Side-chain changes in a minibinder against a phage tail protein

The target was a phage tail protein: MKGLPQLNRRLVLEEPQRAGDGSGGFAESWVALGTLWAEVRPGAGRERAGEFATLSRVPYRITVRGAPEGAASRPRPEQRFREGARLFRILAVAERDAAAQYLICFAEEEVGA

The starting minibinder was: SWKRLLRIFIRFLQKFIKEFKKGELDEEDIREFRNFLRALIKFLKKENPNGDKEFQEFINLVEDLLDYMEKHEPDEKVLEKFLKRFKGQ

Computed backbone of the complex, before any changes:
């Protein structure tokens, strides 16, 4: 059994919403669904701080406590995590273990957009 | 933009192979990677509604890797071969 994740980062889970912008289109906005504690690990490449800043998008593995399917607190693809100014777009969510005590969110940090 | 997803995946796979070669992965790590592949395939299929041929080839290759890992104990040479196939996309 793998050691317990260190859920030491506080992230805000956000969901995209569409709202009319008065010009016949929709403006995309984000609604906070709640906060959760997470372990945030760089997922690839030269993954530590101090490696080349030329990477514009950085993959991350973000581990959170499990939540039932359909629960509003359960992260889903196309949602994002926010940590201050940092944003992590969720690409995929997988159960860490058969009992689903933890979920791993495979995410990409949006930098230099 | 699917090429961005390909580059990200290559980096995840490179890290997995590097740690596998060092003997740093246990059975739970390998199961976690299989679960990642399953979740990624689901997401990628949703992102290719128009059936872009090159994007579909990427999806098929991820499916091939998952099928291999579900049926076999991982082998360093086979994993490196997959990595080369992804890089040739």
């Amino acid at each position: 059994m793998k050691g317990l994740p260190q859920l030491n980062r506080r992230l805000v889970l956000e969901e995209p919403q569409r709202a009319g912008d008065g010009s016949g289109g929709f403006a995309e906005s984000w609604v906070a669904l709640g906060t959760l504690w997470a372990e945030v690990r760089p997922g690839a490449g030269r993954e530590r701080a101090g490696e080349f800043a030329t990477l514009s998008r950085v993959p991350y593995r973000i581990t959170v406590r499990g939540a039932p399917e359909g629960a509003a607190s359960r992260p889903r693809p196309e949602q994002r995590f926010r940590e201050g100014a940092r944003l992590f777009r969720i690409l995929a969510v997988a159960e860490r273990d058969a009992a689903a005590q933890y979920l791993i969110c495979f995410a990409e940090e949006e930098v230099g957009a | 933009s699917w090429k961005r997803l390909l580059r990200i995946f290559i980096r995840f796979l490179q890290k997995f192979i590097k740690e596998f070669k060092k003997g740093e992965l246990d059975e739970e790590d390998i199961r976690e990677f299989r679960n990642f592949l399953r979740a990624l395939i689901k997401f990628l299929k949703k992102e290719n509604p128009n059936g872009d041929k090159e994007f579909q080839e990427f999806i098929n290759l991820v499916e091939d890797l998952l099928d291999y890992m579900e049926k076999h104990e991982p082998d360093e040479k086979v994993l490196e071969k997959f990595l080369k196939r992804f890089k040739g996309q």

Every structure described here was a computed model of binder and target together, and every binding outcome was a prediction drawn from those models, with nothing measured.

In round 1, the Ile8Ala variant probably bound far more strongly than the starting design. Ile8, in the binder's first helix, had rested against target Glu108, whereas the smaller alanine met target Leu91. Binder Phe12 now reached Glu108 and binder Arg4 formed a salt bridge with target Glu78, although binder Leu5 left Leu91. Removing bulk may have let the helix settle more comfortably. This variant became the running best.

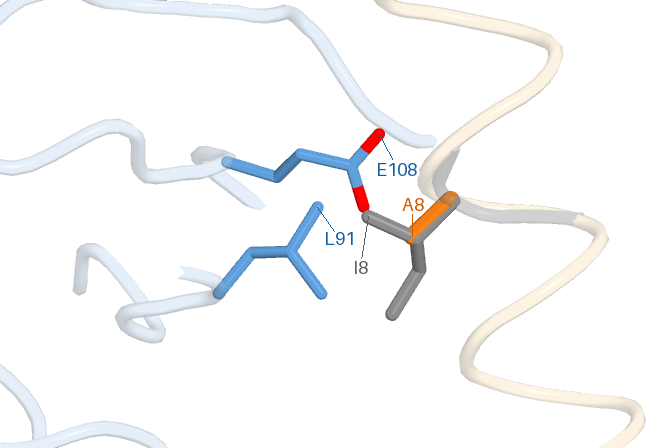
Ile8Ala near target Leu91 and Glu108, with the old binder laid onto the new pose, the old side chain in gray, the new one in orange and target residues in blue. These views use one predicted model apiece and draw its polar contacts as dashes; some don't hold up in repeat predictions, and the text doesn't count them.

What Glu47Lys did to predicted binding in round 2 was strengthen it. The glutamate, in the binder's second helix, had no lasting contact with the target, while the lysine lay against target Glu78 and formed a salt bridge with it. A positive charge evidently suited this acidic neighbor better, and the change was kept.

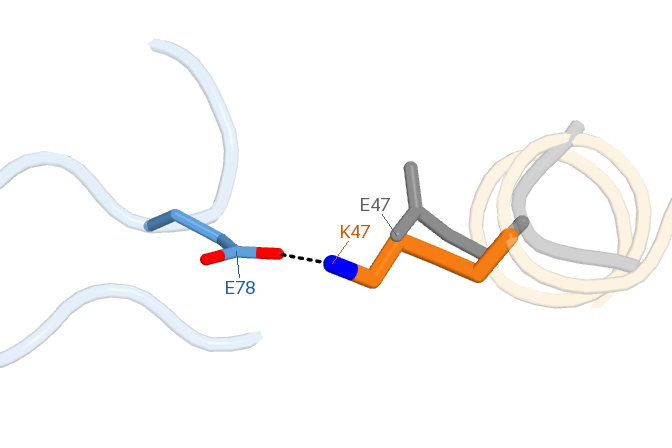
The binder's Glu47Lys change beside target Glu78.

Applied to the running best in round 3, Arg4His/Arg11Trp heavily disfavored binding in the model. Both sites were in the first helix. His4 touched target Arg57, where Arg4 had been near target Arg89. Arg11 had lain along Arg57 and paired with target Glu108; tryptophan gave up that salt bridge and leaned on target Leu55 and Pro59. The binder shifted, and its Phe12 lost target Leu91, Ala107 and Glu108. The bridge may have helped position the helix, but neither change was tested alone. Both were dropped.

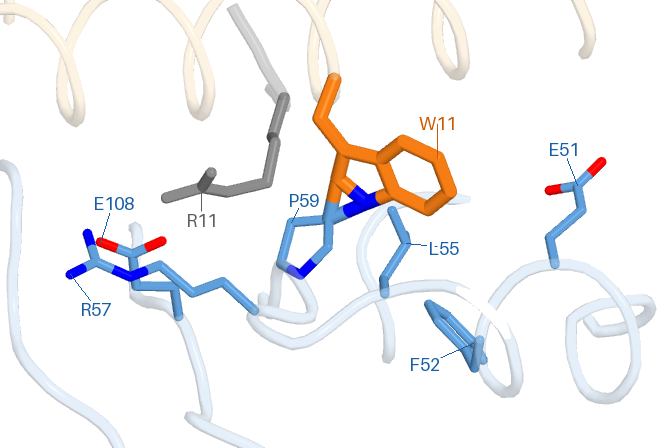
Arg11Trp with target Leu55, Arg57, Pro59 and Glu108.

The Lys18Arg variant of round 4 looked, by prediction, like neither a better nor a worse binder than the running best. This first-helix lysine only grazed target Ala44 and Gly45, and arginine only grazed Ala44. Keeping the same charge at so marginal a contact presumably altered little. Lys18 stayed.

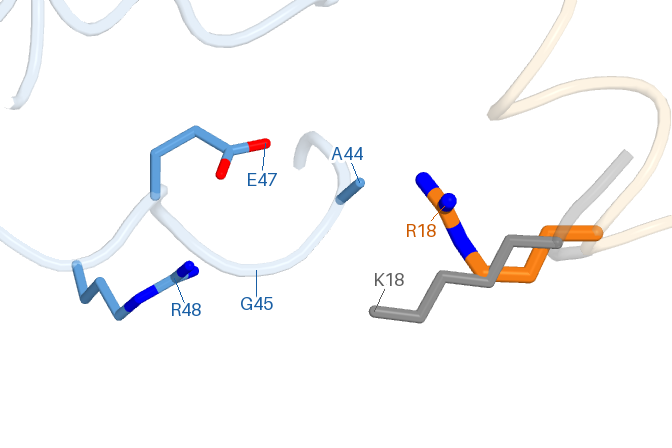
Lys18Arg near target Ala44, Gly45, Glu47 and Arg48.

Round 5's predicted binding verdict for Lys22Arg in the binder: steady. The lysine, also in the first helix, had no consistent partner, while arginine formed a salt bridge with target Glu47. Charge pairs exposed to water often add little, which may be why this one brought no clear gain. The change was not kept.

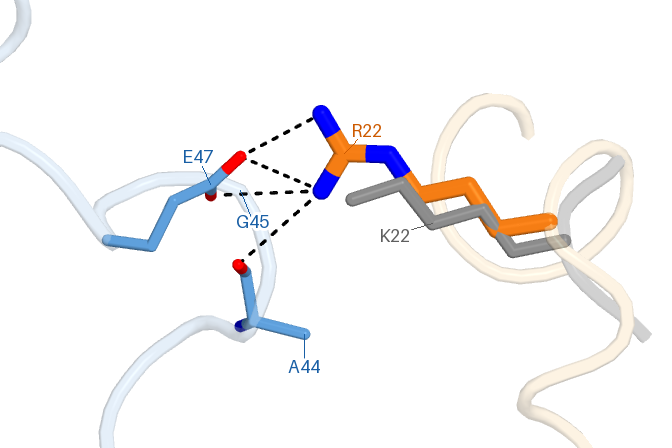
Lys22Arg with target Ala44, Gly45 and Glu47.

In round 6, the Glu32Arg variant was predicted to bind far less strongly. Glu32, in the binder's second helix, had formed a salt bridge with target Arg96 and touched target Ile104. Arginine still touched Ile104 and even hydrogen-bonded to the backbone of Arg96, but it put two positive charges side by side. Turning attraction into repulsion likely outweighed the new bond, and Glu32 was retained.

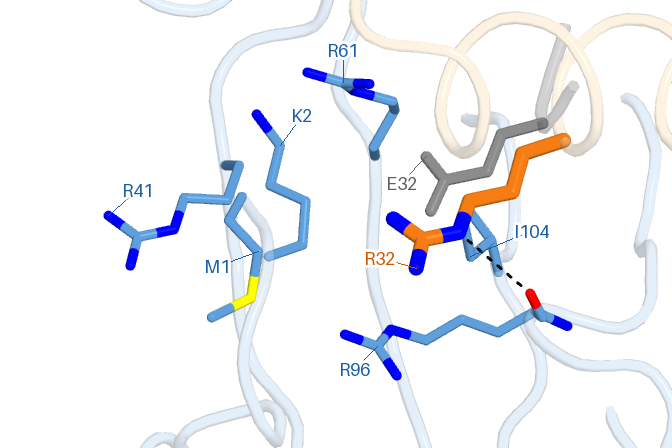
Glu32Arg among target Lys2, Arg41, Arg61, Arg96 and Ile104.

What Phe36Leu did to computed binding in round 7 was weaken it sharply. From the second helix, the phenylalanine ring had covered target Leu91, Ala92 and Phe106, a hydrophobic patch on the target's strands. Leucine met target Arg61 and Ile104 instead, and binder Phe12 lost target Leu91, Ala107 and Glu108. Being hydrophobic was apparently not enough: the broad ring seemed both to fill the patch and to support the fit of Phe12. Phe36 stayed.

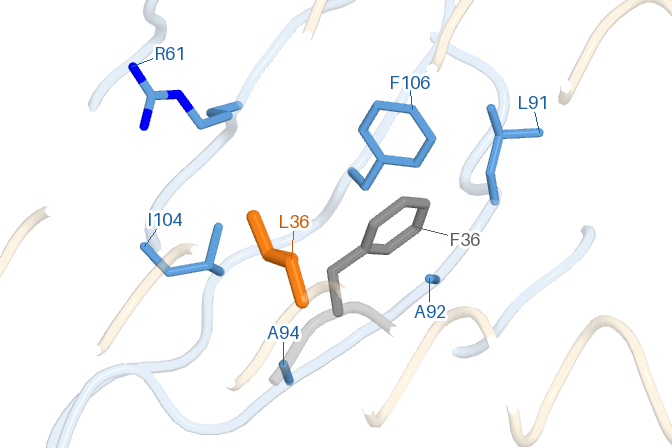
Phe36Leu with target Arg61, Leu91, Ala92, Ile104 and Phe106.

Applied to the running best in round 8, Ala39Tyr strongly disfavored predicted binding. The second-helix alanine had sat against target Ala94, and tyrosine touched both Ala94 and target Val93. Those contacts alone did not explain the loss, though a large ring may have been hard to accommodate where the helix ran close to the target's strand. The change was discarded.

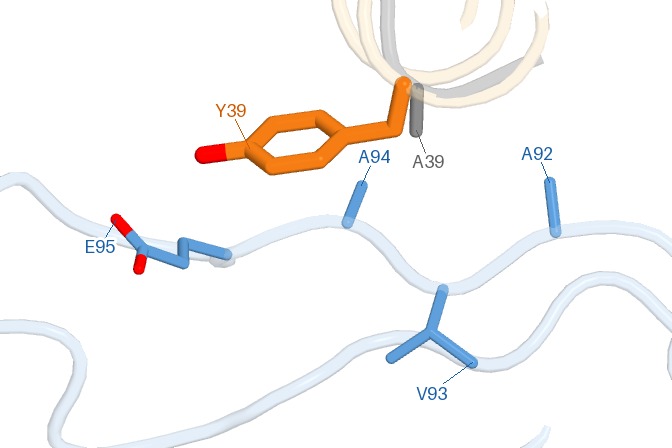
Ala39Tyr against target Ala92, Val93, Ala94 and Glu95.

In round 9, the modeled Asp26Leu variant looked like a much worse binder than the running best. Asp26, in the loop between the binder's first and second helices, had merely brushed target Met1, and leucine made no persistent contact. The interface offered no clear reason for so large a drop. One possibility is that an acidic side chain helped the loop or the start of the next helix hold its shape. Asp26 remained.

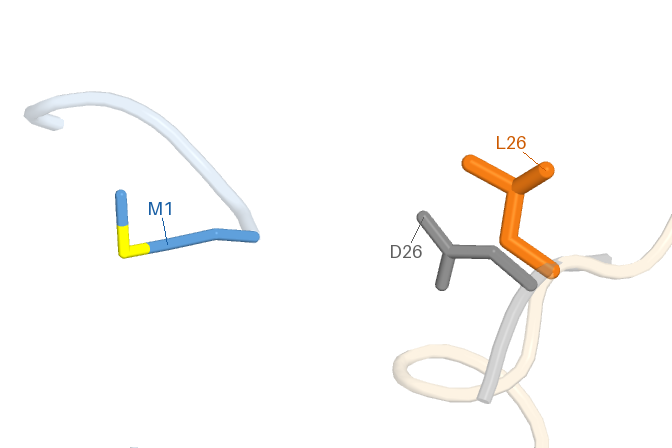
Asp26Leu near target Met1.

Round 10's predicted binding verdict for Arg4Tyr/Lys15Val in the binder's first helix: improved. Arg4 had been close to the like-charged target Arg89, whereas Tyr4 hydrogen-bonded to target Glu78. Val15 kept the lysine's contacts with target Gly43 and Pro59 and added target Phe52. Nearby, binder Phe16 reached target Ala44 and binder Glu19 gained hydrogen bonds to the backbone of target Gly45 and Arg46, although binder Glu32 lost its bridge to target Arg96. Shedding positive charge beside an arginine-rich surface may have helped, as may the compact valine, but the credit could not be divided. The pair became part of the running best.

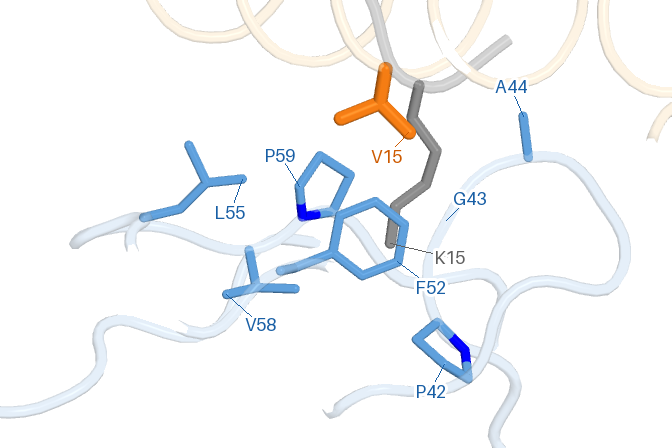
Lys15Val with target Gly43, Ala44, Phe52 and Pro59.

The Asp26Glu variant of round 11 probably bound about as strongly as the running best. The loop aspartate now only skimmed target Arg46, and the longer glutamate formed a salt bridge with it, to no clear benefit. Together with the leucine result, this suggested that an acidic or polar residue mattered here more than any particular target contact. The change was not carried forward.

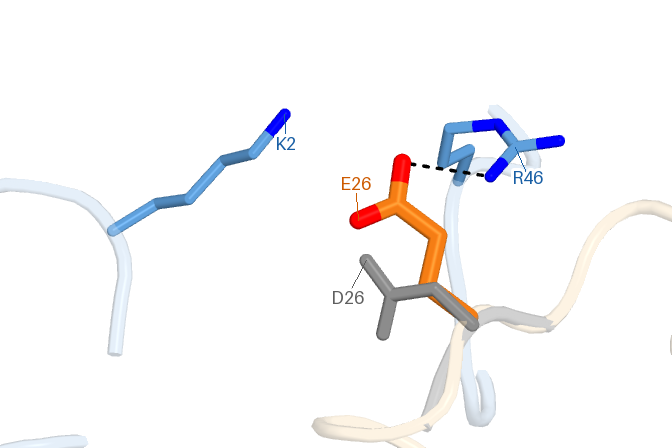
Asp26Glu with target Lys2 and Arg46.

What Phe12Ile/Phe36Val did to predicted binding in round 12 was weaken it greatly. In the first helix, Ile12 kept target Pro59, Leu91 and Phe106 but no longer reached Ala107 or Glu108. In the second, Val36 kept only Phe106, giving up Leu91 and Ala92. Binder Val15 and Phe16 also lost target Phe52 and Ala44, respectively, and new contacts, including a salt bridge from binder Glu19 to target Arg61, did not compensate. Smaller branched side chains probably covered the strands less well than flat rings, though each change's share was unknown. Both phenylalanines stayed.

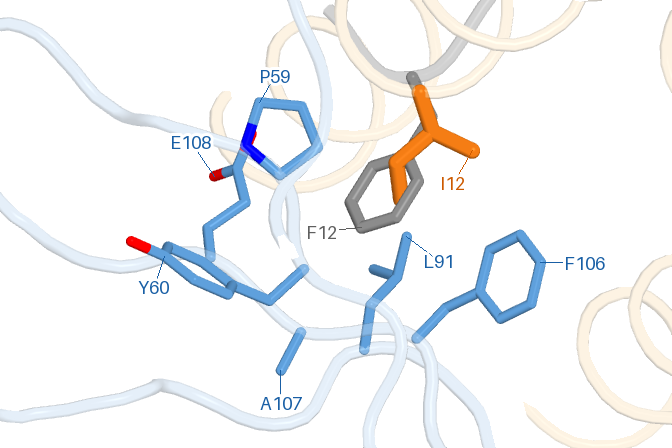
Phe12Ile with target Pro59, Leu91, Phe106, Ala107 and Glu108.

Applied to the running best in round 13, Val15Arg disfavored binding in the model. Like the earlier lysine at this first-helix site, arginine touched target Gly43 and Pro59 but missed Phe52. Binder Phe16 came away from target Ala44, and binder Glu19 lost its hydrogen bond to the backbone of target Glu47. A compact, nonpolar side chain seemed to let this target loop nestle against the helix better than a long, positive one did. Val15 was retained.

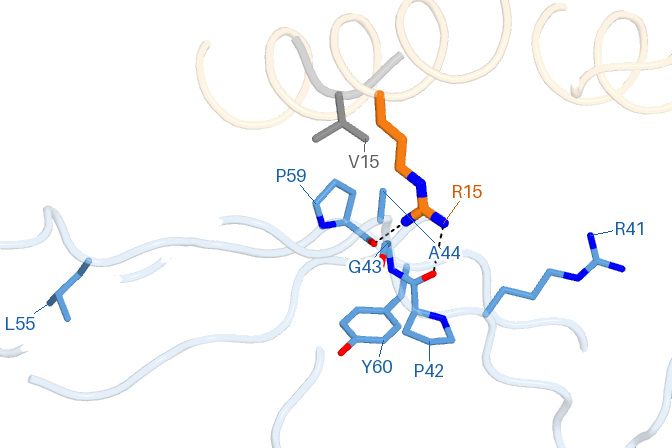
Val15Arg near target Arg41, Gly43, Ala44 and Pro59.

The Phe12His variant of round 14 looked like neither a better nor a worse binder in the prediction. Histidine lost target Leu91 but preserved this first-helix position's contacts with target Pro59, Phe106, Ala107 and Glu108, adding a hydrogen bond to the Ala107 backbone. Elsewhere, binder Glu32 regained its bridge to target Arg96, while binder Glu19 lost its bonds to target Gly45 and Arg46. Gains and losses appeared to cancel, suggesting that a flat ring could serve here even when polar. The running best kept Phe12.

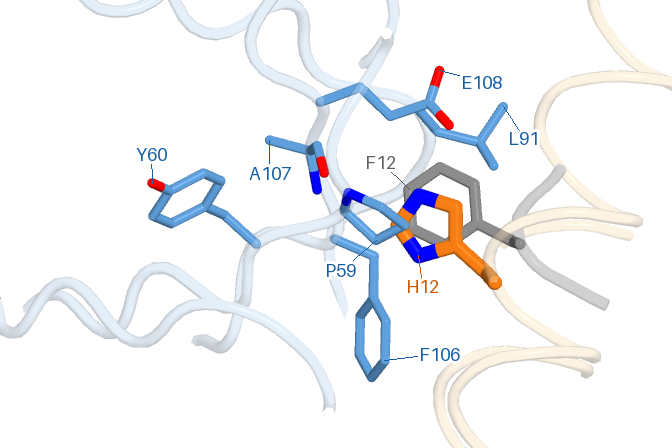
Phe12His with target Pro59, Leu91, Phe106, Ala107 and Glu108.

In round 15, the Glu28Tyr variant was predicted to bind much less strongly. Glu28, early in the second helix, had touched target Lys2 and formed a salt bridge with target Arg96. Tyrosine instead lay against target Gly3 and Arg41 and hydrogen-bonded to target Glu39. Farther off, binder Tyr4 lost its bond to target Glu78, and binder Phe16 left target Ala44. Replacing an acid with a bulky ring in this basic region may have unsettled the wider fit. The change was dropped.

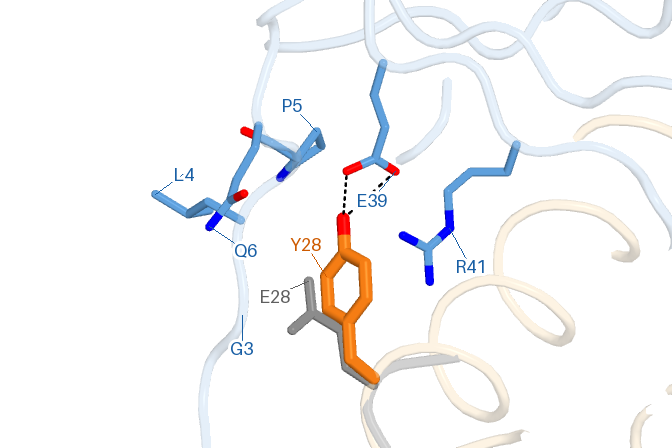
Glu28Tyr with target Gly3, Glu39 and Arg41, the old binder laid onto the new pose.

What Glu19Lys/Glu24Leu did to computed binding in round 16 was weaken it. Glu19, in the first helix, had hydrogen-bonded to the target backbone from Ala44 through Glu47; lysine lost those bonds and sat near the positive target Arg61. In the binder's loop, Glu24 had touched the like-charged target Glu47, while leucine found no regular partner. Binder Phe16 and Leu25 also left Ala44, and binder Tyr4 lost its bond to target Glu78. Lysine cannot accept hydrogen bonds from backbone amides as glutamate can, a plausible cause, although the changes were not separated. Neither was kept.

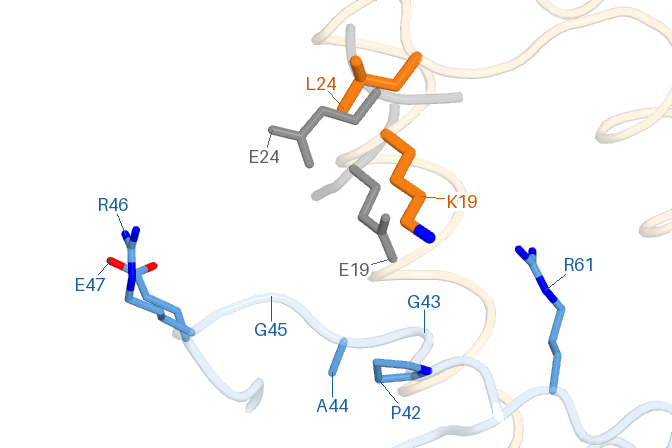
Glu19Lys/Glu24Leu with target Ala44, Gly45, Arg46, Glu47 and Arg61.

The best design overall came from round 10. It carried Arg4Tyr/Ile8Ala/Lys15Val/Glu47Lys, had a confidently modeled interface, and was predicted to bind far better than the start.

Its sequence was: SWKYLLRAFIRFLQVFIKEFKKGELDEEDIREFRNFLRALIKFLKKKNPNGDKEFQEFINLVEDLLDYMEKHEPDEKVLEKFLKRFKGQ

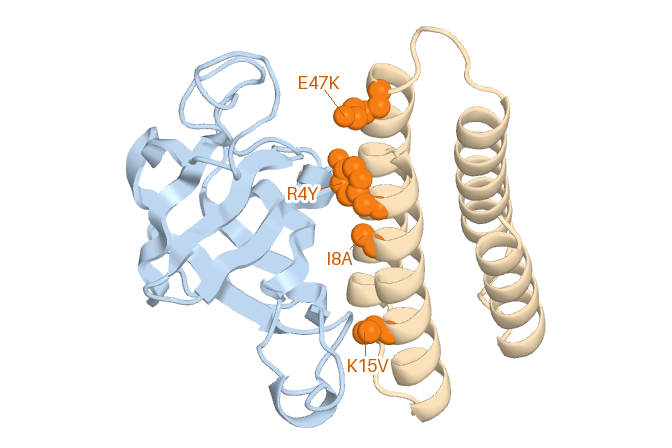
The whole final complex, with the target in pale blue, the binder in pale orange and the side chains that differ from the start as orange spheres.

Taken together, the predictions favored rings at binder positions 12 and 36, lying on the target's strands around Pro59, Leu91 and Phe106. Phenylalanine or histidine served at 12, while phenylalanine did best at 36. Around those rings they favored small nonpolar side chains: alanine at 8 and 39, and valine at 15 beside target Phe52.

Farther out, the favored binder had glutamates at 28 and 32 facing the target's basic region around Arg41, Arg61 and Arg96, and lysine at 47 facing target Glu78. Binder Tyr4 bonding to Glu78 and binder Glu19 holding the target's loop backbone also belonged to this arrangement, though both positions were only varied in pairs, as was binder Arg11 with its bridge to target Glu108. The predictions argued against swapping the rings for smaller branched side chains, adding bulk at 8 or 39, placing arginine at 15 or 32, and trading the acids at 26 or 28 for large uncharged residues. Extra salt bridges from binder positions 22 and 26 brought no clear predicted gain.